# Fitting a nanobody to glycine cleavage system protein H

The site posed a mixed chemical problem: its strands exposed greasy leucine, valine and methionine side chains among charged arginines and a glutamate. A binder had to cover the former without burying the latter unpaired. The target was glycine cleavage system protein H from Nitrososphaerota, and the binder was a nanobody, numbered sequentially along its chain. Every structure and outcome here came from a model's prediction, not from measurement.

Target sequence: MEVVWKMAAVSALVGKLFTSKASHGMWVRFEQGDDVSEILARVGLLKEAAESVGTIEFVRVLPKGRLVTRGHPFGSVEHGMRVMLLRSPVSGWIVEVNERLRGRPELINEDPYGEGWIAVLRPINYEEDARYFGEVAK

Starting nanobody: QVQLVEYGGGSVQAGGYLRLSCVASGSTFSIAWTGWYRQAPGKERELVASIFYDGYTDYADSVKGRFTISRDNAKNTVYLQMNSLKPEDTAVYYCAALTWENFIYPYWGQGTQVTVSS

Predicted starting complex, target first:
Amino acid sequence: MEVVWKMAAVSALVGKLFTSKASHGMWVRFEQGDDVSEILARVGLLKEAAESVGTIEFVRVLPKGRLVTRGHPFGSVEHGMRVMLLRSPVSGWIVEVNERLRGRPELINEDPYGEGWIAVLRPINYEEDARYFGEVAK
Amino acid sequence: QVQLVEYGGGSVQAGGYLRLSCVASGSTFSIAWTGWYRQAPGKERELVASIFYDGYTDYADSVKGRFTISRDNAKNTVYLQMNSLKPEDTAVYYCAALTWENFIYPYWGQGTQVTVSS
């Protein structure tokens, strides 16, 4: 019963873009994983947050497999003397990191909602995370 | 409201070691990230090591295995142990810190000179 309930709620989240009060400047987009019951959270910088840093020159992200707490830093971006910490919108495990950013960190500025994604996480408790969300236009 | 001061710079021969200290004062409980940067004459400043609030550390490839960053919360101090020093490690070393309240503009120390001679 609870599993079926969660699957229906997950289905309603997939494809929507959110911001989070726990994570200034970040967006999160939910995606269905390999299993119908698995939800993944893709995260990146909002366009205006990336602009406030400048053209991103370096990106650092905690390695795949790390557990991150909502609102806590999981990486950083840099431009000149400016360093912005990337705070996670969700509590979860990092399951993917965008490897293209090593050679092309400016993708975050050029295509922040597409190729400029930063990481994918597997949330531990997306319902708790969602209490912090604000919705951005699809 | 964080102030950082670096200590421990100096001159050593190649193959030697130094330990740098970054002493924080002020609202030190709010520090979420500390990084050690270096800048050699005519070069861009580069991050060589960093430590996150949870103890995770990261290193530039050029210093991996030779440099170790660590933190002593009781002393509000972050260390950079530099072993097997090479002449190309010669630079001014700076510490930088970001807080939970201000994620974009690090507090910077004044820097300390490290010189490694052949």

The starting design was the first running best, and each mutant was built on the running best of its time.

## 1. Positions 103 and 104

Tryptophan in place of Phe103 and leucine in place of Ile104, both in CDR3, left predicted affinity about level. The indole traded the target's Arg87 for His24, Met84 and a backbone hydrogen bond with Leu85, while the leucine added target Val53. These extra contacts brought no evident benefit, and neither mutation was kept.

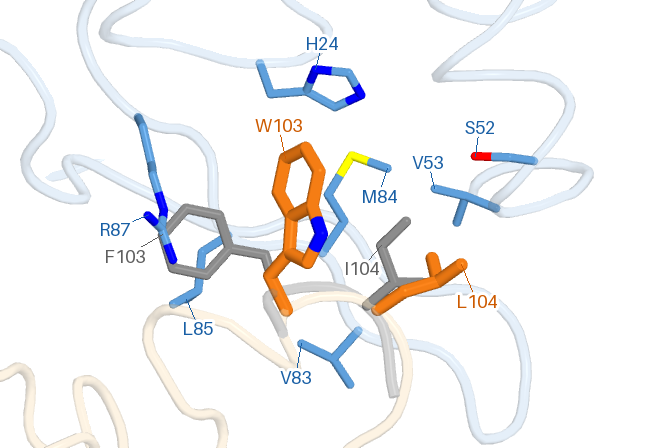
Trp103 and Leu104 near target His24, Met84 and Arg87, with old side chains gray, new ones orange and target residues blue. These views use one predicted model apiece and draw its polar contacts as dashes; the text goes by what most predictions agree on, which may be fewer bonds.

## 2. Positions 53 and 98

With tryptophan in place of Tyr53 (CDR2) and phenylalanine in place of Leu98 (CDR3), predicted binding was far weaker. The tyrosine had rested against the target's His72 and Pro73, the leucine against Val83 and Leu85. The model could not place this mutant reliably, perhaps because of added bulk at either position.

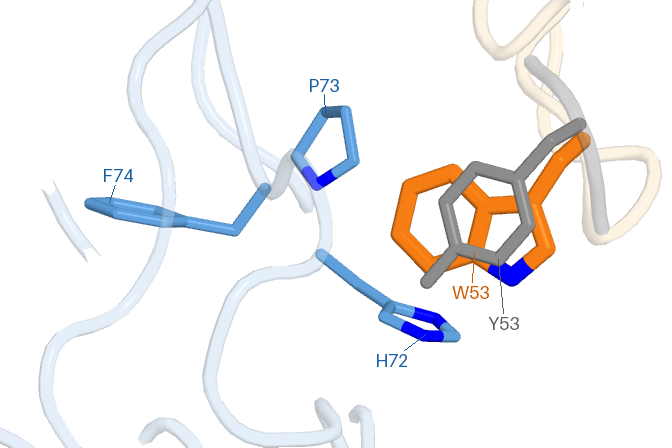
Tryptophan in place of Tyr53, with target His72, Pro73 and Phe74.

## 3. Positions 56 and 104

Phenylalanine in place of CDR2's Tyr56, with threonine in place of Ile104, gave a large predicted loss. Tyr56 had covered the target's Leu62, Pro63 and Arg66, and Ile104 had touched Met84. No dependable complex emerged, so the two effects could not be separated.

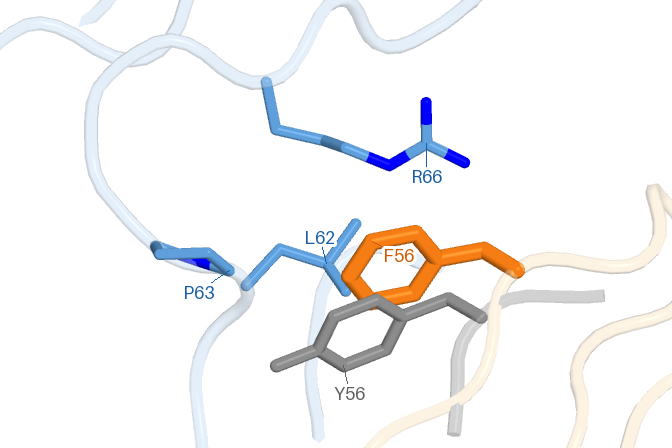
Phenylalanine in place of Tyr56, with target Leu62, Pro63 and Arg66.

## 4. Position 32

Tryptophan in place of Ala32, in CDR1, made the nanobody much less likely to bind, by the model. The alanine had only grazed the target's Pro73 and Leu85. The binding mode became uncertain, suggesting there was no room for an indole.

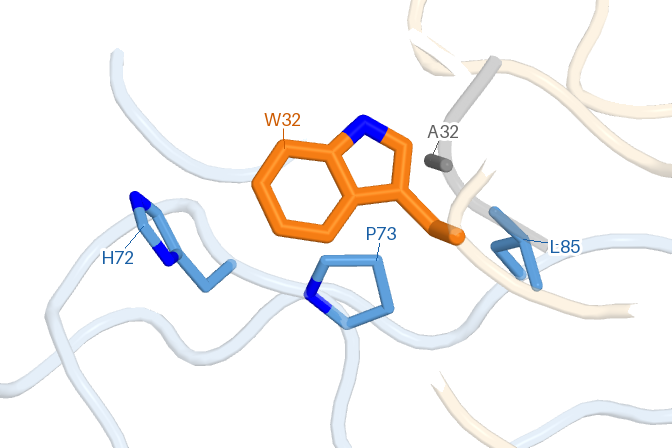
Tryptophan in place of Ala32, with target His72, Pro73 and Leu85.

## 5. Position 52

Predicted affinity was far lower with glutamine in place of Phe52, in CDR2. The ring had lain across the target's Leu62, Pro73 and Gly75. A flexible, polar amide probably could not replace that flat cover, and the model found no convincing placement.

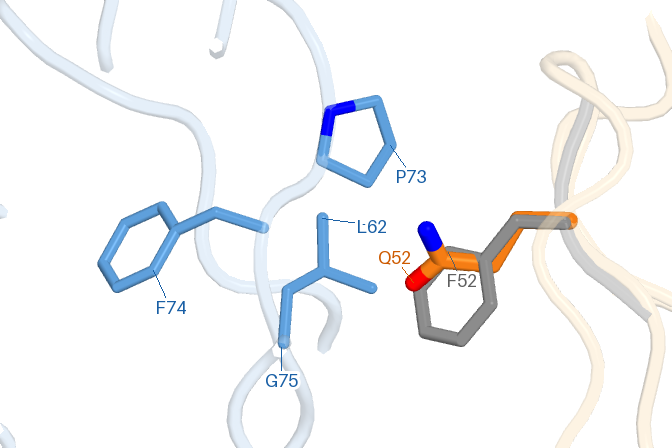
Glutamine in place of Phe52, laid onto the earlier design's pose, with target Leu62, Pro73 and Gly75.

## 6. Position 58

Phenylalanine in place of Asp58, in CDR2, brought a predicted gain. The aspartate had scarcely reached the target's Arg60, whereas the ring met Arg60, Val61 and Leu62. Covering nonpolar surface apparently mattered more than a loosely placed opposite charge. This mutant became the running best.

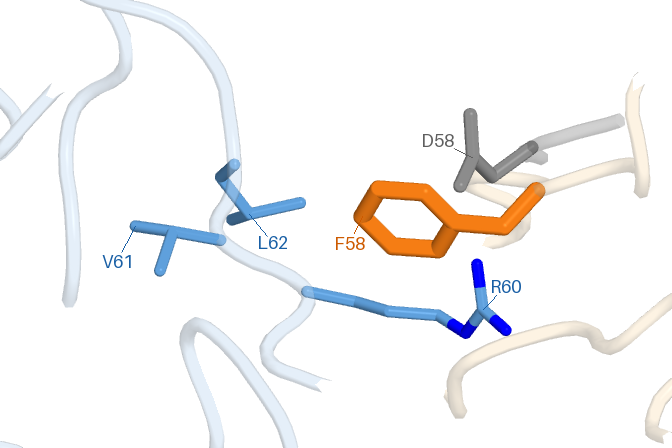
Phenylalanine in place of Asp58, with target Arg60, Val61 and Leu62.

## 7. Positions 53 and 56

Tryptophan in place of Tyr53 and glutamine in place of Tyr56 weakened predicted binding. The tryptophan stayed against the target's His72 and Pro73 but lacked the hydrogen bond that Tyr53 made to His72 in the running best. The glutamine hydrogen-bonded to target Arg66 and kept Leu62, but gave up Pro63. Either loss could have contributed.

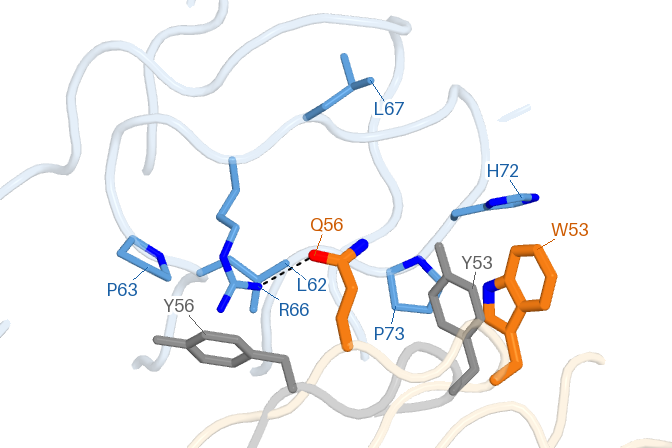
Trp53 and Gln56, with target Leu62, Pro63, Arg66, His72 and Pro73.

## 8. Positions 53 and 103

Glutamate in place of Tyr53 and glutamine in place of Phe103 made little difference to predicted affinity. The glutamate preserved the hydrogen bond to the target's His72 without the ring's packing, and the glutamine retained only target His24. New CDR3 contacts with target Arg87 and Ser52 may have compensated. The running best stood.

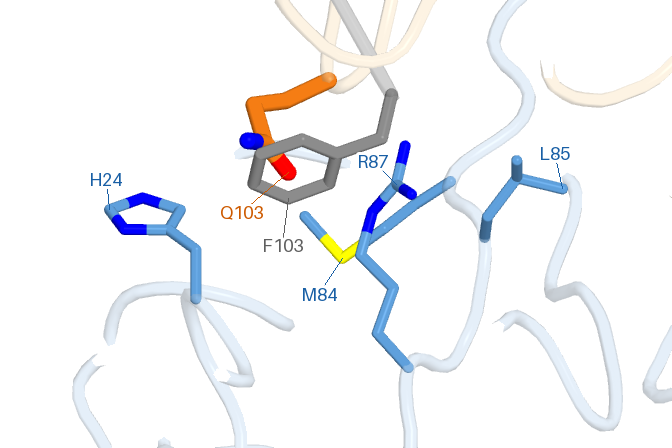
Glutamine in place of Phe103, with target His24, Met84, Leu85 and Arg87.

## 9. Position 106

Alanine in place of Pro106, in CDR3, produced a large predicted loss. The proline's contact with the target's Val83 vanished, as did the packing of binder Phe103 against target Leu85 and binder Tyr105 against target Arg82. In this version of the loop, proline's rigidity may have held its neighbors in position.

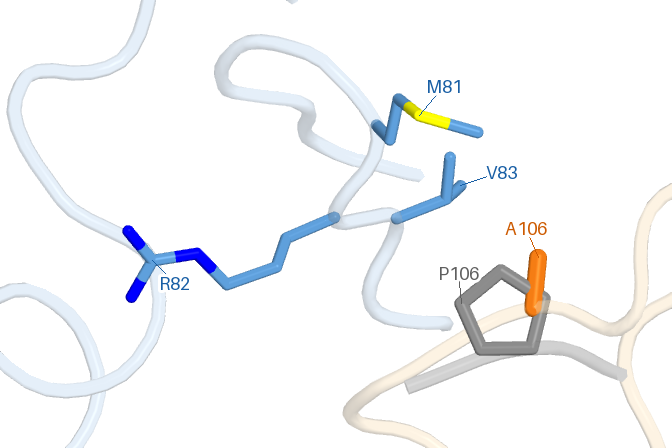
Alanine in place of Pro106, with target Met81, Arg82 and Val83.

## 10. Positions 102 and 105

Predicted affinity was higher with proline in place of Asn102 and phenylalanine in place of Tyr105, both in CDR3. The proline reached the target's His24, where asparagine had made no lasting contact. Phe105 stayed against target Arg82 without the tyrosine's hydrogen bonds to Ser52 and Val83. Binder Phe103 released target Leu85 and Arg87, while binder Thr99 and Glu101 gained backbone hydrogen bonds to Arg87. The loop seemed to have resettled, and both mutations entered the running best, their separate contributions unknown.

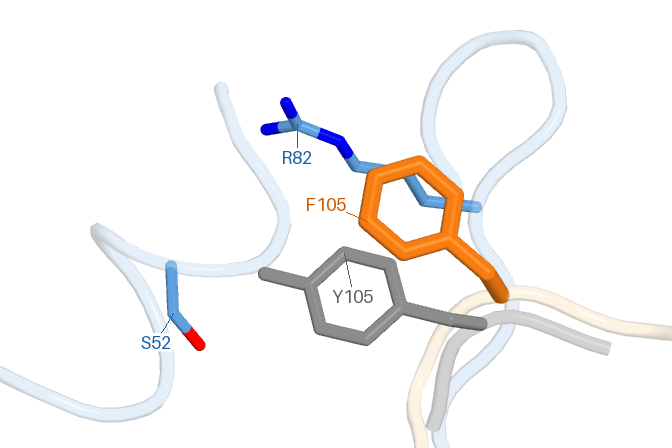
Phenylalanine in place of Tyr105, with target Ser52 and Arg82.

## 11. Position 99

Phenylalanine in place of Thr99, in CDR3, left predicted binding essentially unchanged. The ring only brushed the target's Arg87, and the backbone hydrogen bonds to it from binder positions 99 and 101 disappeared. Those bonds seemed dispensable here, but the mutation was not kept.

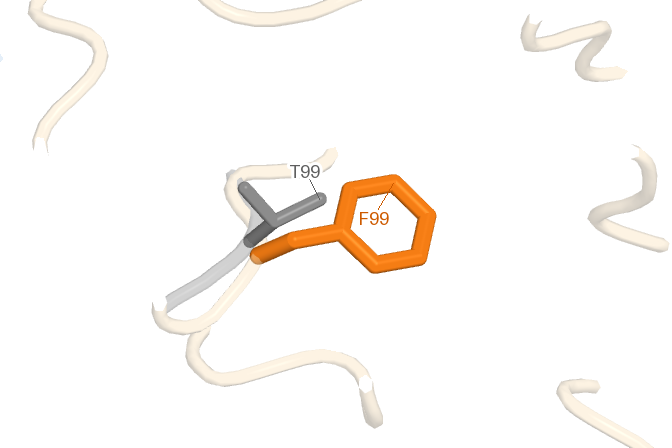
Phenylalanine in place of Thr99, with no target residue close enough to draw.

## 12. Positions 99 and 106

Tyrosine in place of Thr99 and aspartate in place of Pro106 lowered predicted affinity sharply. The model no longer settled on a complex. Since position 99 had tolerated a ring, a charge against the target's nonpolar Val83 was the likelier cause, though it was not tested alone.

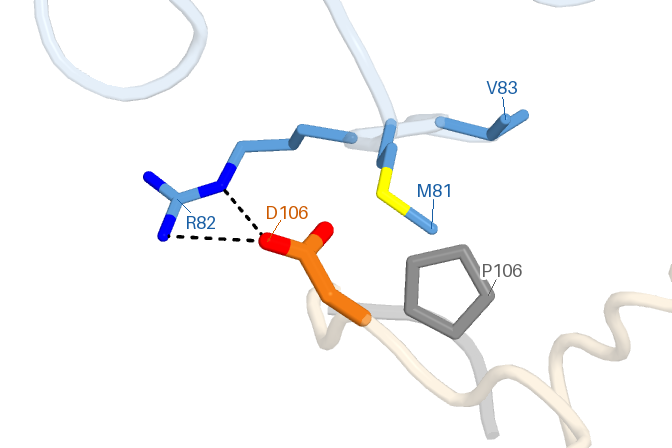
Aspartate in place of Pro106, with target Met81, Arg82 and Val83.

## 13. Position 58

With tyrosine in place of Phe58, the nanobody was less likely to bind, by the model. Tyrosine hydrogen-bonded to the target's Arg60 and still leaned against it, but left Val61 and Leu62. As with aspartate, polarity here seemed a poor exchange for nonpolar contact.

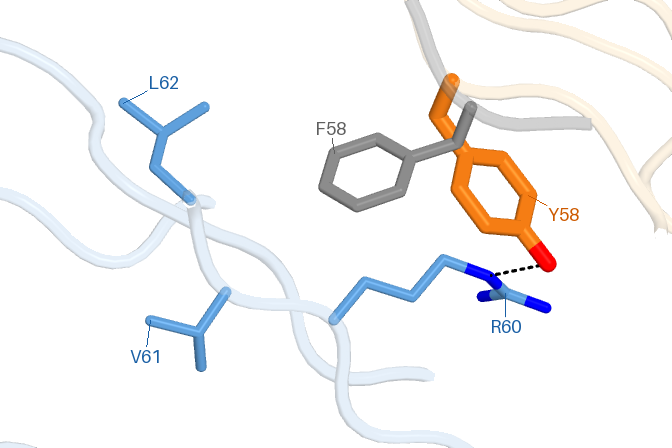
Tyrosine in place of Phe58, with target Arg60, Val61 and Leu62.

## 14. Position 104

Threonine in place of Ile104, this time alone, strengthened predicted binding. The smaller residue gave up the target's Ser52 and Met84 and the backbone hydrogen bond with Val83. Meanwhile, binder Phe103 settled against target His24 and binder Phe105 reached target Val53, perhaps using the freed space. This became the running best, suggesting that mutant 3 had suffered from Phe56 or from its different loop context.

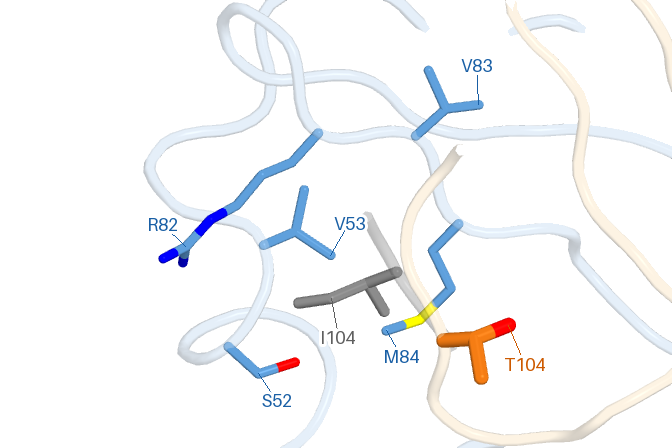
Threonine in place of Ile104, with target Ser52, Val53, Val83 and Met84.

## 15. Positions 33 and 99

A large predicted loss followed threonine in place of CDR1's Trp33 and glutamate in place of Thr99. The indole had covered the target's Val83 and Leu85, and Thr99 had made a backbone hydrogen bond to Arg87. The mutant's placement was unreliable. Uncovering that greasy patch was a plausible cause, but the glutamate could not be excluded.

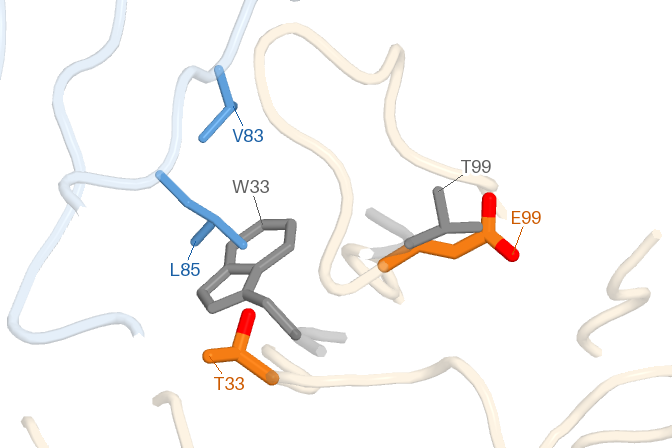
Thr33 and Glu99, with target Val83 and Leu85.

## 16. Positions 52 and 106

Tyrosine in place of Phe52 and alanine in place of Pro106 raised predicted affinity. Tyr52 kept the target's Pro73 and exchanged Gly75 for Leu62, which binder Phe58 released. Ala106 touched target Val83 and made a backbone hydrogen bond with it, impossible for proline's nitrogen. Binder Leu98 and Phe105 also gained target Met84. Unlike in mutant 9, alanine was accommodated, perhaps by the remodeled loop, though neither mutation could be credited alone. Both were kept.

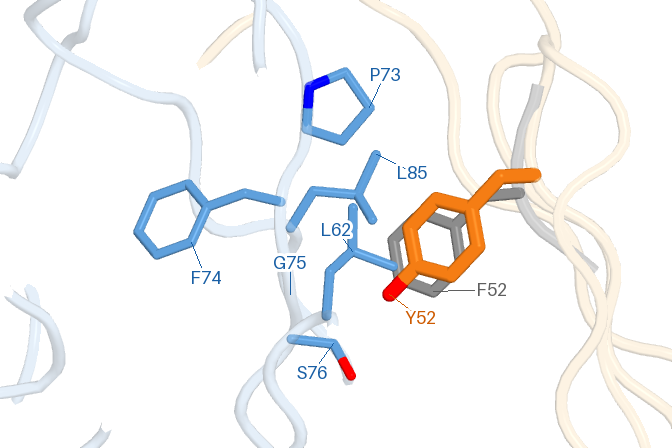
Tyrosine in place of Phe52, with target Leu62, Pro73 and Gly75.

## What the predictions favored

Mutant 16 was the overall best, with a confidently modelled interface and far stronger predicted binding than the start. It carried Tyr52, Phe58, Pro102, Thr104, Phe105 and Ala106.

Final nanobody: QVQLVEYGGGSVQAGGYLRLSCVASGSTFSIAWTGWYRQAPGKERELVASIYYDGYTFYADSVKGRFTISRDNAKNTVYLQMNSLKPEDTAVYYCAALTWEPFTFAYWGQGTQVTVSS

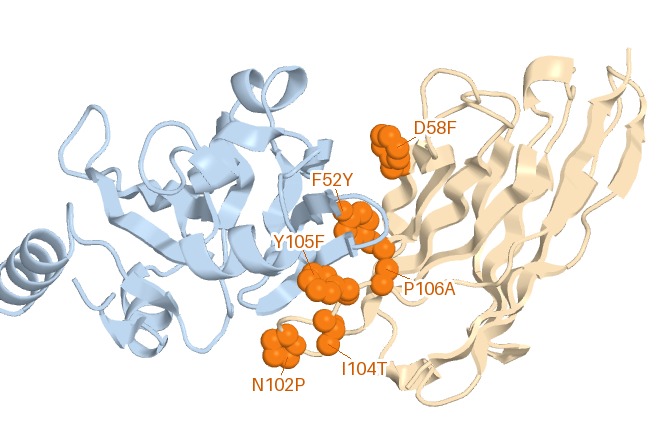
The final complex, with the target pale blue, the binder pale orange and side chains that differ from the start as orange spheres.

The predictions favored aromatic rings at binder positions 52 and 56 over the target's Leu62, Pro63 and Pro73, and phenylalanine at 58, although its contacts faded in the final model. Binder Tyr53 hydrogen-bonded to target His72, and binder Asp54 paired with target Arg66.

On the target's Val83 to Leu85 strand, the preferred design placed nonpolar Trp33, Leu98 and Phe105, with a small residue at 104 and backbone pairing from Ala106. Framework Tyr37, Arg45 and Trp108, never varied, held the target's Glu78, Gly80 and Met81.

The predictions argued against bulk at binder position 32, glutamine at 52 and polar groups at 58, and less certainly against shrinking 33 or charging 106. Alanine at 106 was favored only alongside the other changes, so CDR3 mutations were best judged in context.